The binder covers a stretch of β-strands, and one loop residue, on the Escherichia coli YnfC family lipoprotein. This surface mixes hydrophobic side chains with polar and charged ones. The binder is a 126-residue nanobody, and its three binding loops are CDR1, CDR2 and CDR3.

Target sequence, possibly one domain of the protein: KLAASPTTKSNDKTLSVSATPSTDPIKKLDYTAVTLLNNQRVGNVKQSCEYDSHANPVDCQLIIVDEGVKPAVERVYTIKNTIDYY

Starting nanobody: EVQLVESGGGLVQAGDSLRLSCTASGRTSLTLAMAWFRQAPGKEREFVSVIRWYTGNTDYADSVRGRFSISADSAKNTVYLQMNSLKPEDTAVYYCAVQRRRTPYSRRPPEAYDHWGQGTQVTVSS

Here is the predicted structure of the unmutated complex.
Amino acid sequence: KLAASPTTKSNDKTLSVSATPSTDPIKKLDYTAVTLLNNQRVGNVKQSCEYDSHANPVDCQLIIVDEGVKPAVERVYTIKNTIDYY
Amino acid sequence: EVQLVESGGGLVQAGDSLRLSCTASGRTSLTLAMAWFRQAPGKEREFVSVIRWYTGNTDYADSVRGRFSISADSAKNTVYLQMNSLKPEDTAVYYCAVQRRRTPYSRRPPEAYDHWGQGTQVTVSS
Repeated sequence: KLAASPTTKSNDKTLSVSATPSTDPIKKLDYTAVTLLNNQRVGNVKQSCEYDSHANPVDCQLIIVDEGVKPAVERVYTIKNTIDYY
Repeated sequence: EVQLVESGGGLVQAGDSLRLSCTASGRTSLTLAMAWFRQAPGKEREFVSVIRWYTGNTDYADSVRGRFSISADSAKNTVYLQMNSLKPEDTAVYYCAVQRRRTPYSRRPPEAYDHWGQGTQVTVSS
């Protein structure tokens, strides 16, 4: 689970990554993040899951968008878990 | 479960404009794209337009490019289709569709979409 990242500055270049976890205590793996280069948005990430009745993630998507190219390019990664409880 | 409700269809004359809306409700998490398809009587359902939910990238069938515009209001889980310069051949039932599962190929085939609306009729008289 990503936590918010600080801004990094060096000379005339500023790279900042800002991660925002979900405020919903059940959605423990959900987050968004934004990447800025010299205050211009160059990328973003969103992770979203569906959670079962035990609050375990069963179907998750991680979406990574590269906004530094036109048109923007997205990459989608998925995980589906089948969980048996005893 | 996701439910899709289309609205905005009607009877218009050639050259007129219409704006269709489609609102998603229920399990709307994990939305990757929303699209419009149409089906004229006796024909197969055909792709009209798609918007990718997170990038805003759009694609259009050649027959509507330049005349139709797709947009989204993600806060309202709603996609719109602005249809300008309507022609009699645009007459069809228009369907909203949502993609929630990754497709390795194109988003033009109907098989790329997991859920469909009930459709709204658009009729363009000459």

Every structure here, and every gain, loss or neutral effect, is a computational estimate and not a measurement. Residues are numbered sequentially along each chain, without an antibody numbering scheme. All substitutions are in the nanobody, and each step is compared with the parent sequence, the best design so far.

## Step 1: CDR2 positions 52 and 54

Problem: The starting nanobody has no reliably modelled placement on the target. What does R52H+Y54S do?

Solution: It is predicted to strengthen binding and becomes the parent sequence. The nanobody now settles on the target, with the hydroxyl of its S54 hydrogen-bonding to target E74. Binder H52 makes no consistent contact, so its contribution is unclear.

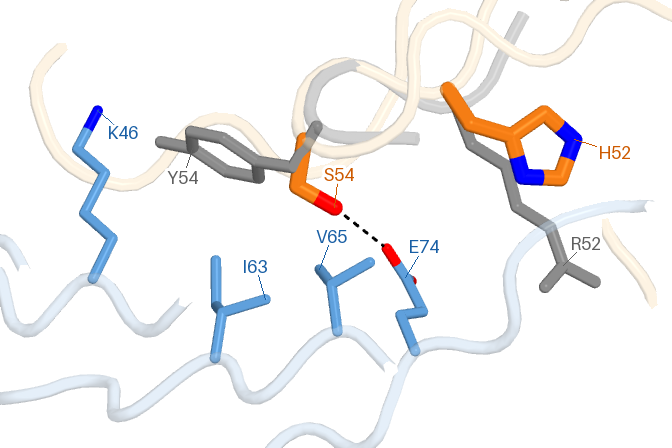
Y54S and R52H near target K46, I63, V65 and E74, with old side chains gray, new ones orange and target residues blue. The close-ups each come from a single predicted structure, whose polar contacts are dashed; the text counts only contacts that most of the models share.

## Step 2: CDR1 positions 29 and 32

Problem: How does S29T+L32F fare, with both side chains enlarged?

Solution: It brings a large predicted loss, and the complex can no longer be modelled reliably. Binder S29 only grazes target S48, C49 and E50, whereas binder L32 rests against target Q61, I63 and V76. A rigid ring may fit poorly there, although threonine could share the blame.

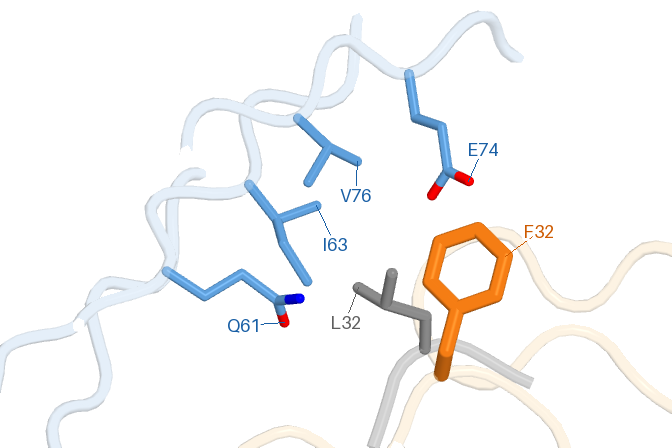
L32F beside target Q61, I63, E74 and V76.

## Step 3: A proline and two amides

Problem: What follows from S54P in CDR2 with R101N+R107Q in CDR3?

Solution: Binding is predicted to weaken, and the placement becomes uncertain. Proline cannot supply binder S54's hydrogen bond to target E74, nor glutamine the salt bridge from binder R107 to the same residue. Removing binder R101 should ease repulsion from target K80, but any such relief seems to be outweighed.

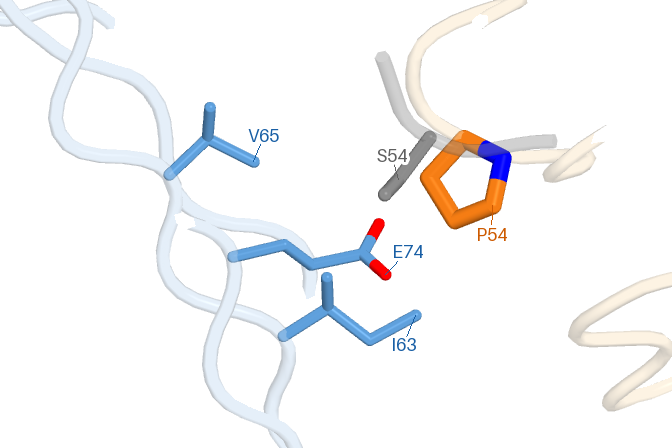
S54P with target I63, V65 and E74.

## Step 4: Two leucines and an arginine

Problem: How does the design respond to L30I+L32D in CDR1 and R100K in CDR3?

Solution: The set is predicted to be severely damaging, leaving no dependable complex. In the parent, binder L30 lies against target S48, E50 and Q61, and binder R100 forms a salt bridge with target E50 and a backbone hydrogen bond to Q61. Those two substitutions preserve their chemistry. Aspartate at 32 is the likelier culprit, since a charge would be costly to bury against target I63 and V76.

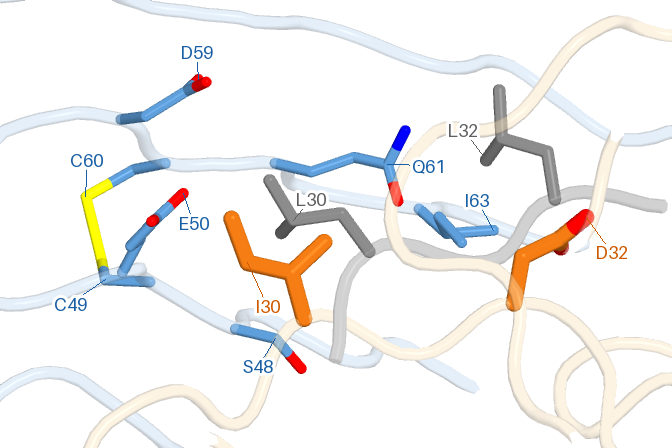
L30I and L32D among target S48, E50, D59, Q61 and I63.

## Step 5: CDR2 positions 54 and 55

Problem: What happens with S54Y+T55S, which restores the original tyrosine?

Solution: The pair is predicted to be tolerated, ranking about level with the parent sequence, which stays. Binder Y54 gives up the hydrogen bond to target E74 for packing against target K46 and I63. The smaller binder S55 keeps contact with target V65 but not A72, and binder L30 loses target Q61. Packing at 54 can apparently stand in for the hydrogen bond.

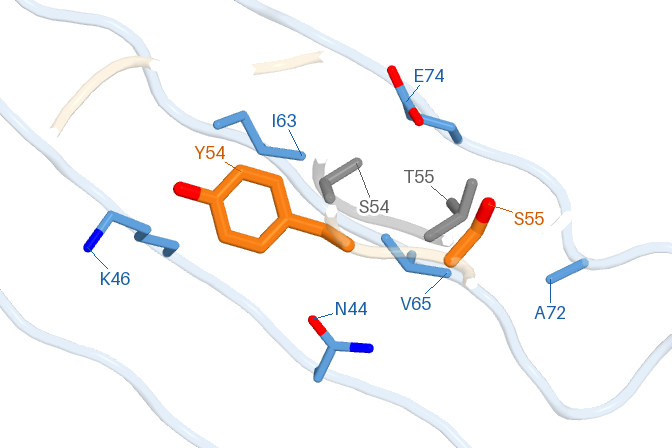
S54Y and T55S near target K46, I63, V65, A72 and E74.

## Step 6: One substitution in each loop

Problem: What is the effect of L32M+N57E+R107I?

Solution: It is expected to reduce affinity sharply, and no convincing arrangement remains. Methionine is hydrophobic but lacks leucine's branched shape. Glutamate cannot donate the hydrogen bond that binder N57 gives to the backbone of target A72, and isoleucine at 107 forfeits the salt bridge to target E74. Any of these could matter.

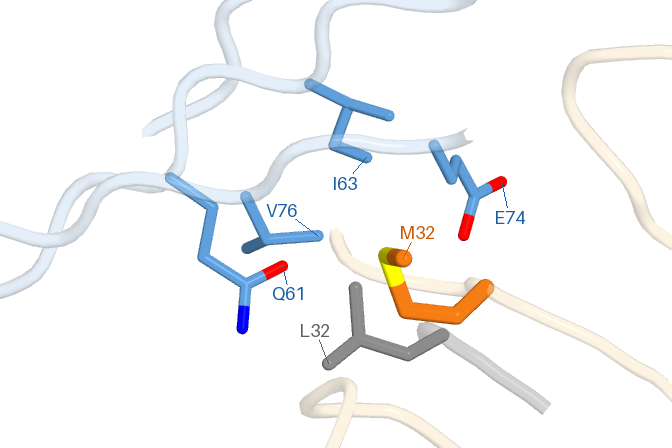
L32M next to target Q61, I63, E74 and V76.

## Step 7: Two arginines and a threonine

Problem: Where does R27Y+T55V+R107P leave the design?

Solution: Binding is predicted to be much weaker, with the docking unresolved. Two salt bridges are removed, from binder R27 in CDR1 to target E50 and from binder R107 to target E74. Valine resembles binder T55, which touches target V65 and A72, but lacks its hydroxyl. The lost charge pairing is a plausible cause.

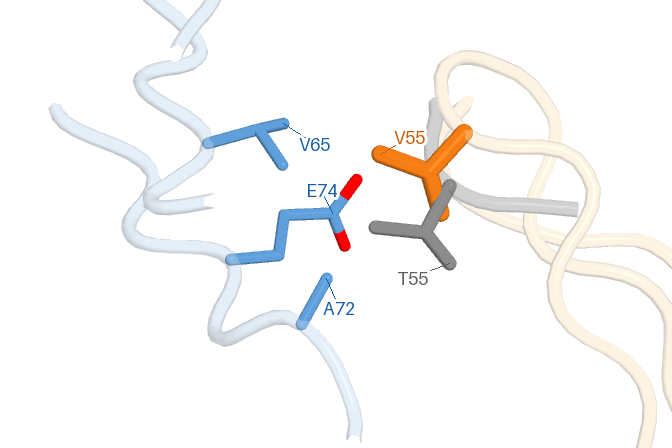
T55V alongside target V65, A72 and E74.

## Step 8: CDR1 positions 29 and 30

Problem: How does S29N+L30H compare with the parent sequence?

Solution: It gives a predicted gain and is carried forward. Binder L30 could only pack against its polar neighbours, target S48, E50 and Q61. Histidine packs against target S48, D59 and Q61 and also hydrogen-bonds to S48, including its backbone. Binder N29 merely brushes target C49 and E50, so the contacts point toward histidine, though neither substitution is tested alone.

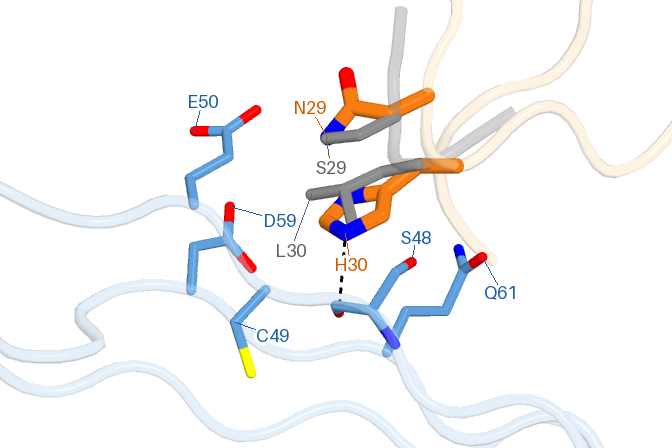
L30H and S29N facing target S48, C49, E50, D59 and Q61.

## Step 9: An acid and a ring

Problem: What does N29D+L32F do to this parent?

Solution: A large predicted loss follows, and the nanobody finds no settled position. Aspartate at 29 would put a negative charge near target E50, while phenylalanine again replaces the leucine that lies on target Q61, I63 and V76. Repulsion and poor fit are both possible.

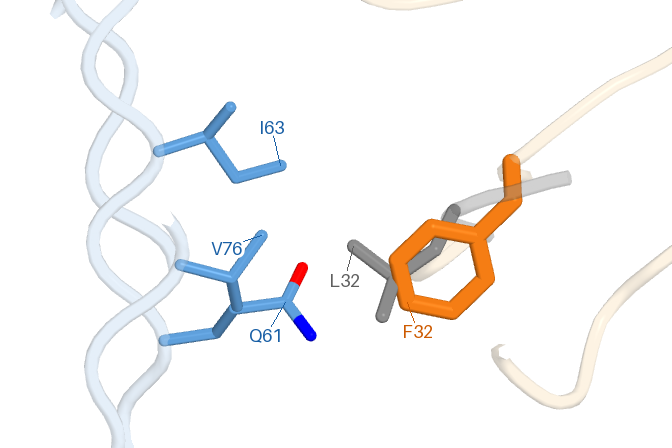
L32F near target Q61, I63 and V76.

## Step 10: Positions 32 and 54

Problem: And what if the pairing is L32F+S54A?

Solution: This is predicted to weaken binding greatly, without a trustworthy model of the complex. Alanine loses serine's hydrogen bond to target E74 and offers little packing in return. Still, L32F has now failed with three different partners, which casts suspicion on the ring.

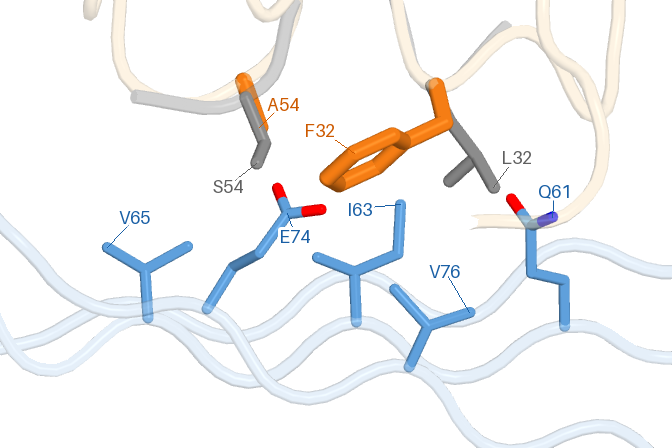
L32F and S54A, overlaid on the parent's pose, with target Q61, I63, V65, E74 and V76.

## Step 11: Two branched residues and a glycine

Problem: What comes of T31I+S54V+R100G, one in each loop?

Solution: The trio is expected to enhance affinity and becomes the parent sequence. The nanobody shifts on the target. Binder V54 trades the hydrogen bond to target E74 for packing against target N44, V45, K46 and I63, a setting that appears to suit a compact nonpolar group. Binder I31 lightly touches target Q61 and I63, where threonine had no consistent contact.

Glycine at 100 gives up the salt bridge to target E50 and the backbone bond to Q61, which it now only grazes. Binder R27 gains a salt bridge to target D59, though it also nears the positive target K80. Binder N29 takes over packing on target S48 from binder H30, which also loses its bond to that residue's backbone, and binder L32 leaves target Q61. With so much rearranged, no single substitution can take the credit.

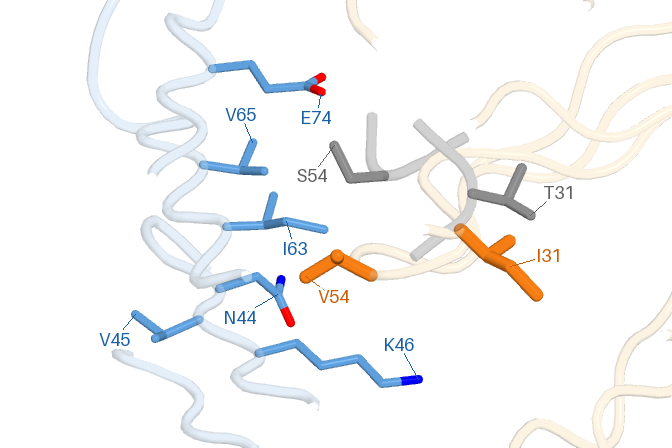
S54V and T31I with target N44, V45, K46, I63, V65 and E74.

## Step 12: CDR1 positions 27 and 29

Problem: How does R27S+N29Y fare?

Solution: It is predicted to be highly damaging, and the binding mode becomes uncertain. Serine avoids repulsion from target K80 but cannot replace arginine's salt bridges to target E50 and D59. Binder N29 now fits against target S48, C49 and E50 and hydrogen-bonds to the backbone of target D59, so tyrosine may be too bulky there.

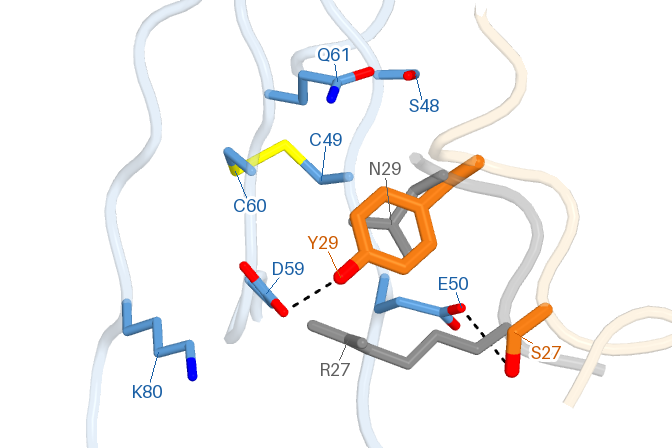
N29Y and R27S near target S48, C49, E50, D59 and K80.

## Step 13: Positions 32 and 55

Problem: What does L32F+T55I do in the shifted arrangement?

Solution: Affinity is expected to fall steeply, with no reliable placement. Binder L32 still sits on target I63 and V76, and the shift does not seem to have made room for a ring. Binder T55 now packs against target N44 and V65 and makes a backbone hydrogen bond to target R41. Isoleucine could keep that bond in principle, but its bulk might displace the loop.

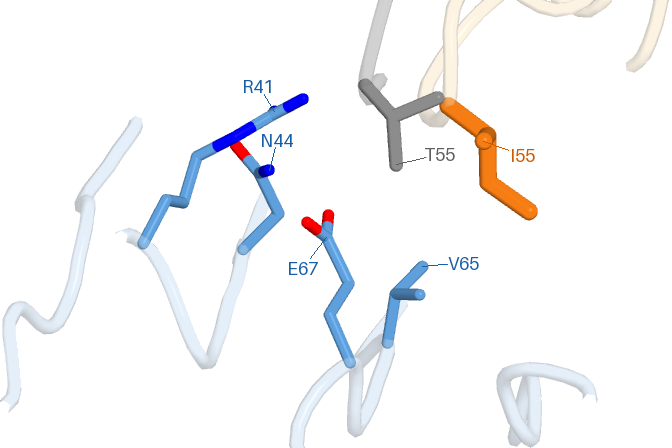
T55I beside target R41, N44, V65 and E67.

## Step 14: Positions 57, 102 and 107

Problem: What results from N57D in CDR2 with R102N+R107Y in CDR3?

Solution: The result is a large predicted loss and no well-defined complex. Binder N57 hydrogen-bonds to both target R41 and E67, and aspartate might suit the first but repel the second. Binder R102 reaches the backbone of target E74 and lies on target V76, which may be too far for asparagine. The salt bridge from binder R107 to target E74 goes as well.

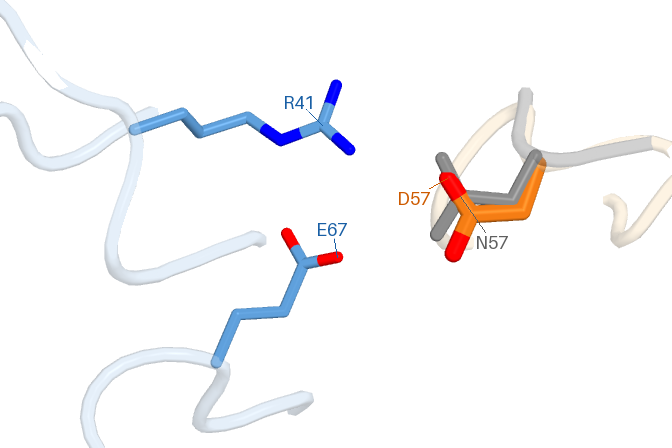
N57D, overlaid on the parent's pose, with target R41 and E67.

## Step 15: Positions 27, 32 and 55

Problem: How does the nanobody respond to R27Y+L32N+T55D?

Solution: These are predicted to weaken binding severely, and its position is left in doubt. Tyrosine removes the salt bridges to target E50 and D59, asparagine offers a polar amide to target I63 and V76, and aspartate brings a charge beside target V65. Each is a plausible mismatch.

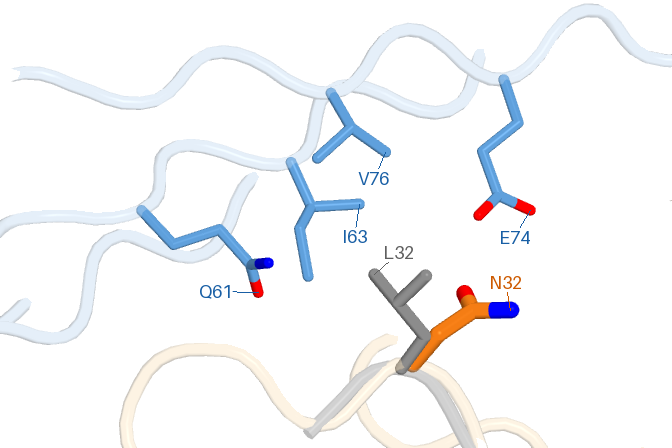
L32N, overlaid on the parent's pose, with target Q61, I63, E74 and V76.

## Step 16: A leucine and two prolines

Problem: What is the effect of L32I in CDR1 with P104G+P109D in CDR3?

Solution: The combination is predicted to be advantageous and is carried forward. Isoleucine keeps leucine's size, branching and hydrophobicity, along with its packing on target I63 and V76. Binder positions 104 and 109 have no consistent target contact before or after, but binder G100 gains a backbone hydrogen bond to target Q61. Removing the prolines may let CDR3 settle differently, though the contacts do not establish this.

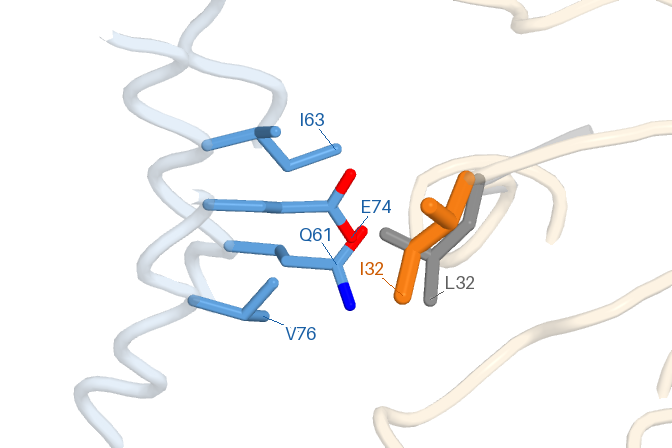
L32I against target Q61, I63, E74 and V76.

## Step 17: CDR1 positions 30 and 31

Problem: What happens with H30Q+I31W?

Solution: It brings a large predicted loss, although the complex still takes shape. Binder H30 hydrogen-bonds to and packs against target D59 and Q61. Glutamine instead bonds to the backbones of target S48 and D59 and packs on S48 and Q61, while tryptophan only skims target K46, Q61 and I63.

Binder R101 gains a salt bridge to target D59, and binder T103 meets target V76. However, binder R27 loses its salt bridge to target E50, and binder N29 its packing on target S48 and C49. The new contacts apparently do not make up for the disturbance to CDR1.

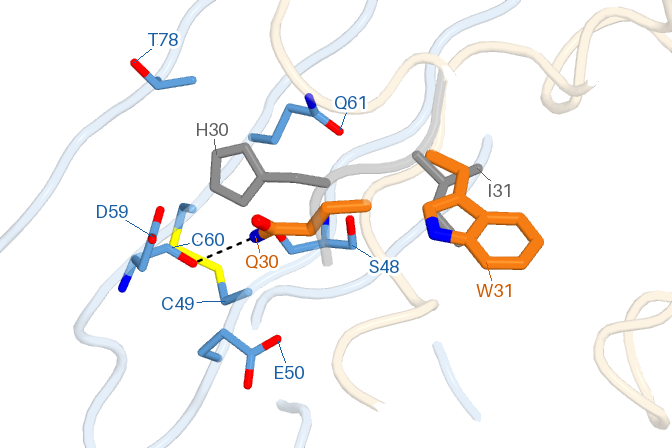
H30Q and I31W near target S48, C49, E50, D59, Q61 and T78.

## What the predictions favor

The best design overall comes from step 16 and carries S29N+L30H+T31I+L32I+R52H+Y54V+R100G+P104G+P109D. It ranks far above the start, and its interface is modelled with confidence.

Final nanobody: EVQLVESGGGLVQAGDSLRLSCTASGRTNHIIAMAWFRQAPGKEREFVSVIHWVTGNTDYADSVRGRFSISADSAKNTVYLQMNSLKPEDTAVYYCAVQGRRTGYSRRDPEAYDHWGQGTQVTVSS

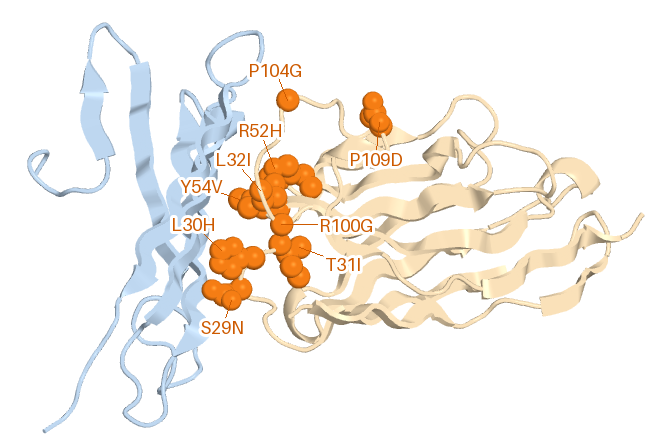
The whole final complex, with the target pale blue, the binder pale orange and side chains that differ from the start as orange spheres.

Because every step combines substitutions, the preferences at single positions are inferences. In CDR1, the predictions favor arginine at binder position 27 for the acidic target E50 and D59, followed by the hydrogen-bonding N29 and H30 against the polar patch around target D59 and Q61. Binder position 32 appears to need leucine or isoleucine on target I63 and V76.

In CDR2, they favor valine at binder position 54 against target N44, V45, K46 and I63. They also favor a small hydroxyl-bearing residue at 55 beside target V65, and a neutral amide at 57 that can bond to both target R41 and E67.

Target E74 gathers a hydrogen bond from binder H52, a bond to its backbone from binder R102 and a salt bridge from binder R107, so hydrogen-bond donors and positive charge suit it. Binder position 100 can do without a side chain, meeting target Q61 through its backbone.

The substitutions to avoid are those seen only in predicted losses: phenylalanine, methionine or polar residues at binder position 32, nonpolar or acidic residues at 55, acids at 29 or 57, a tyrosine at 29, H30Q with I31W, and the removal of arginine from 27 or 107.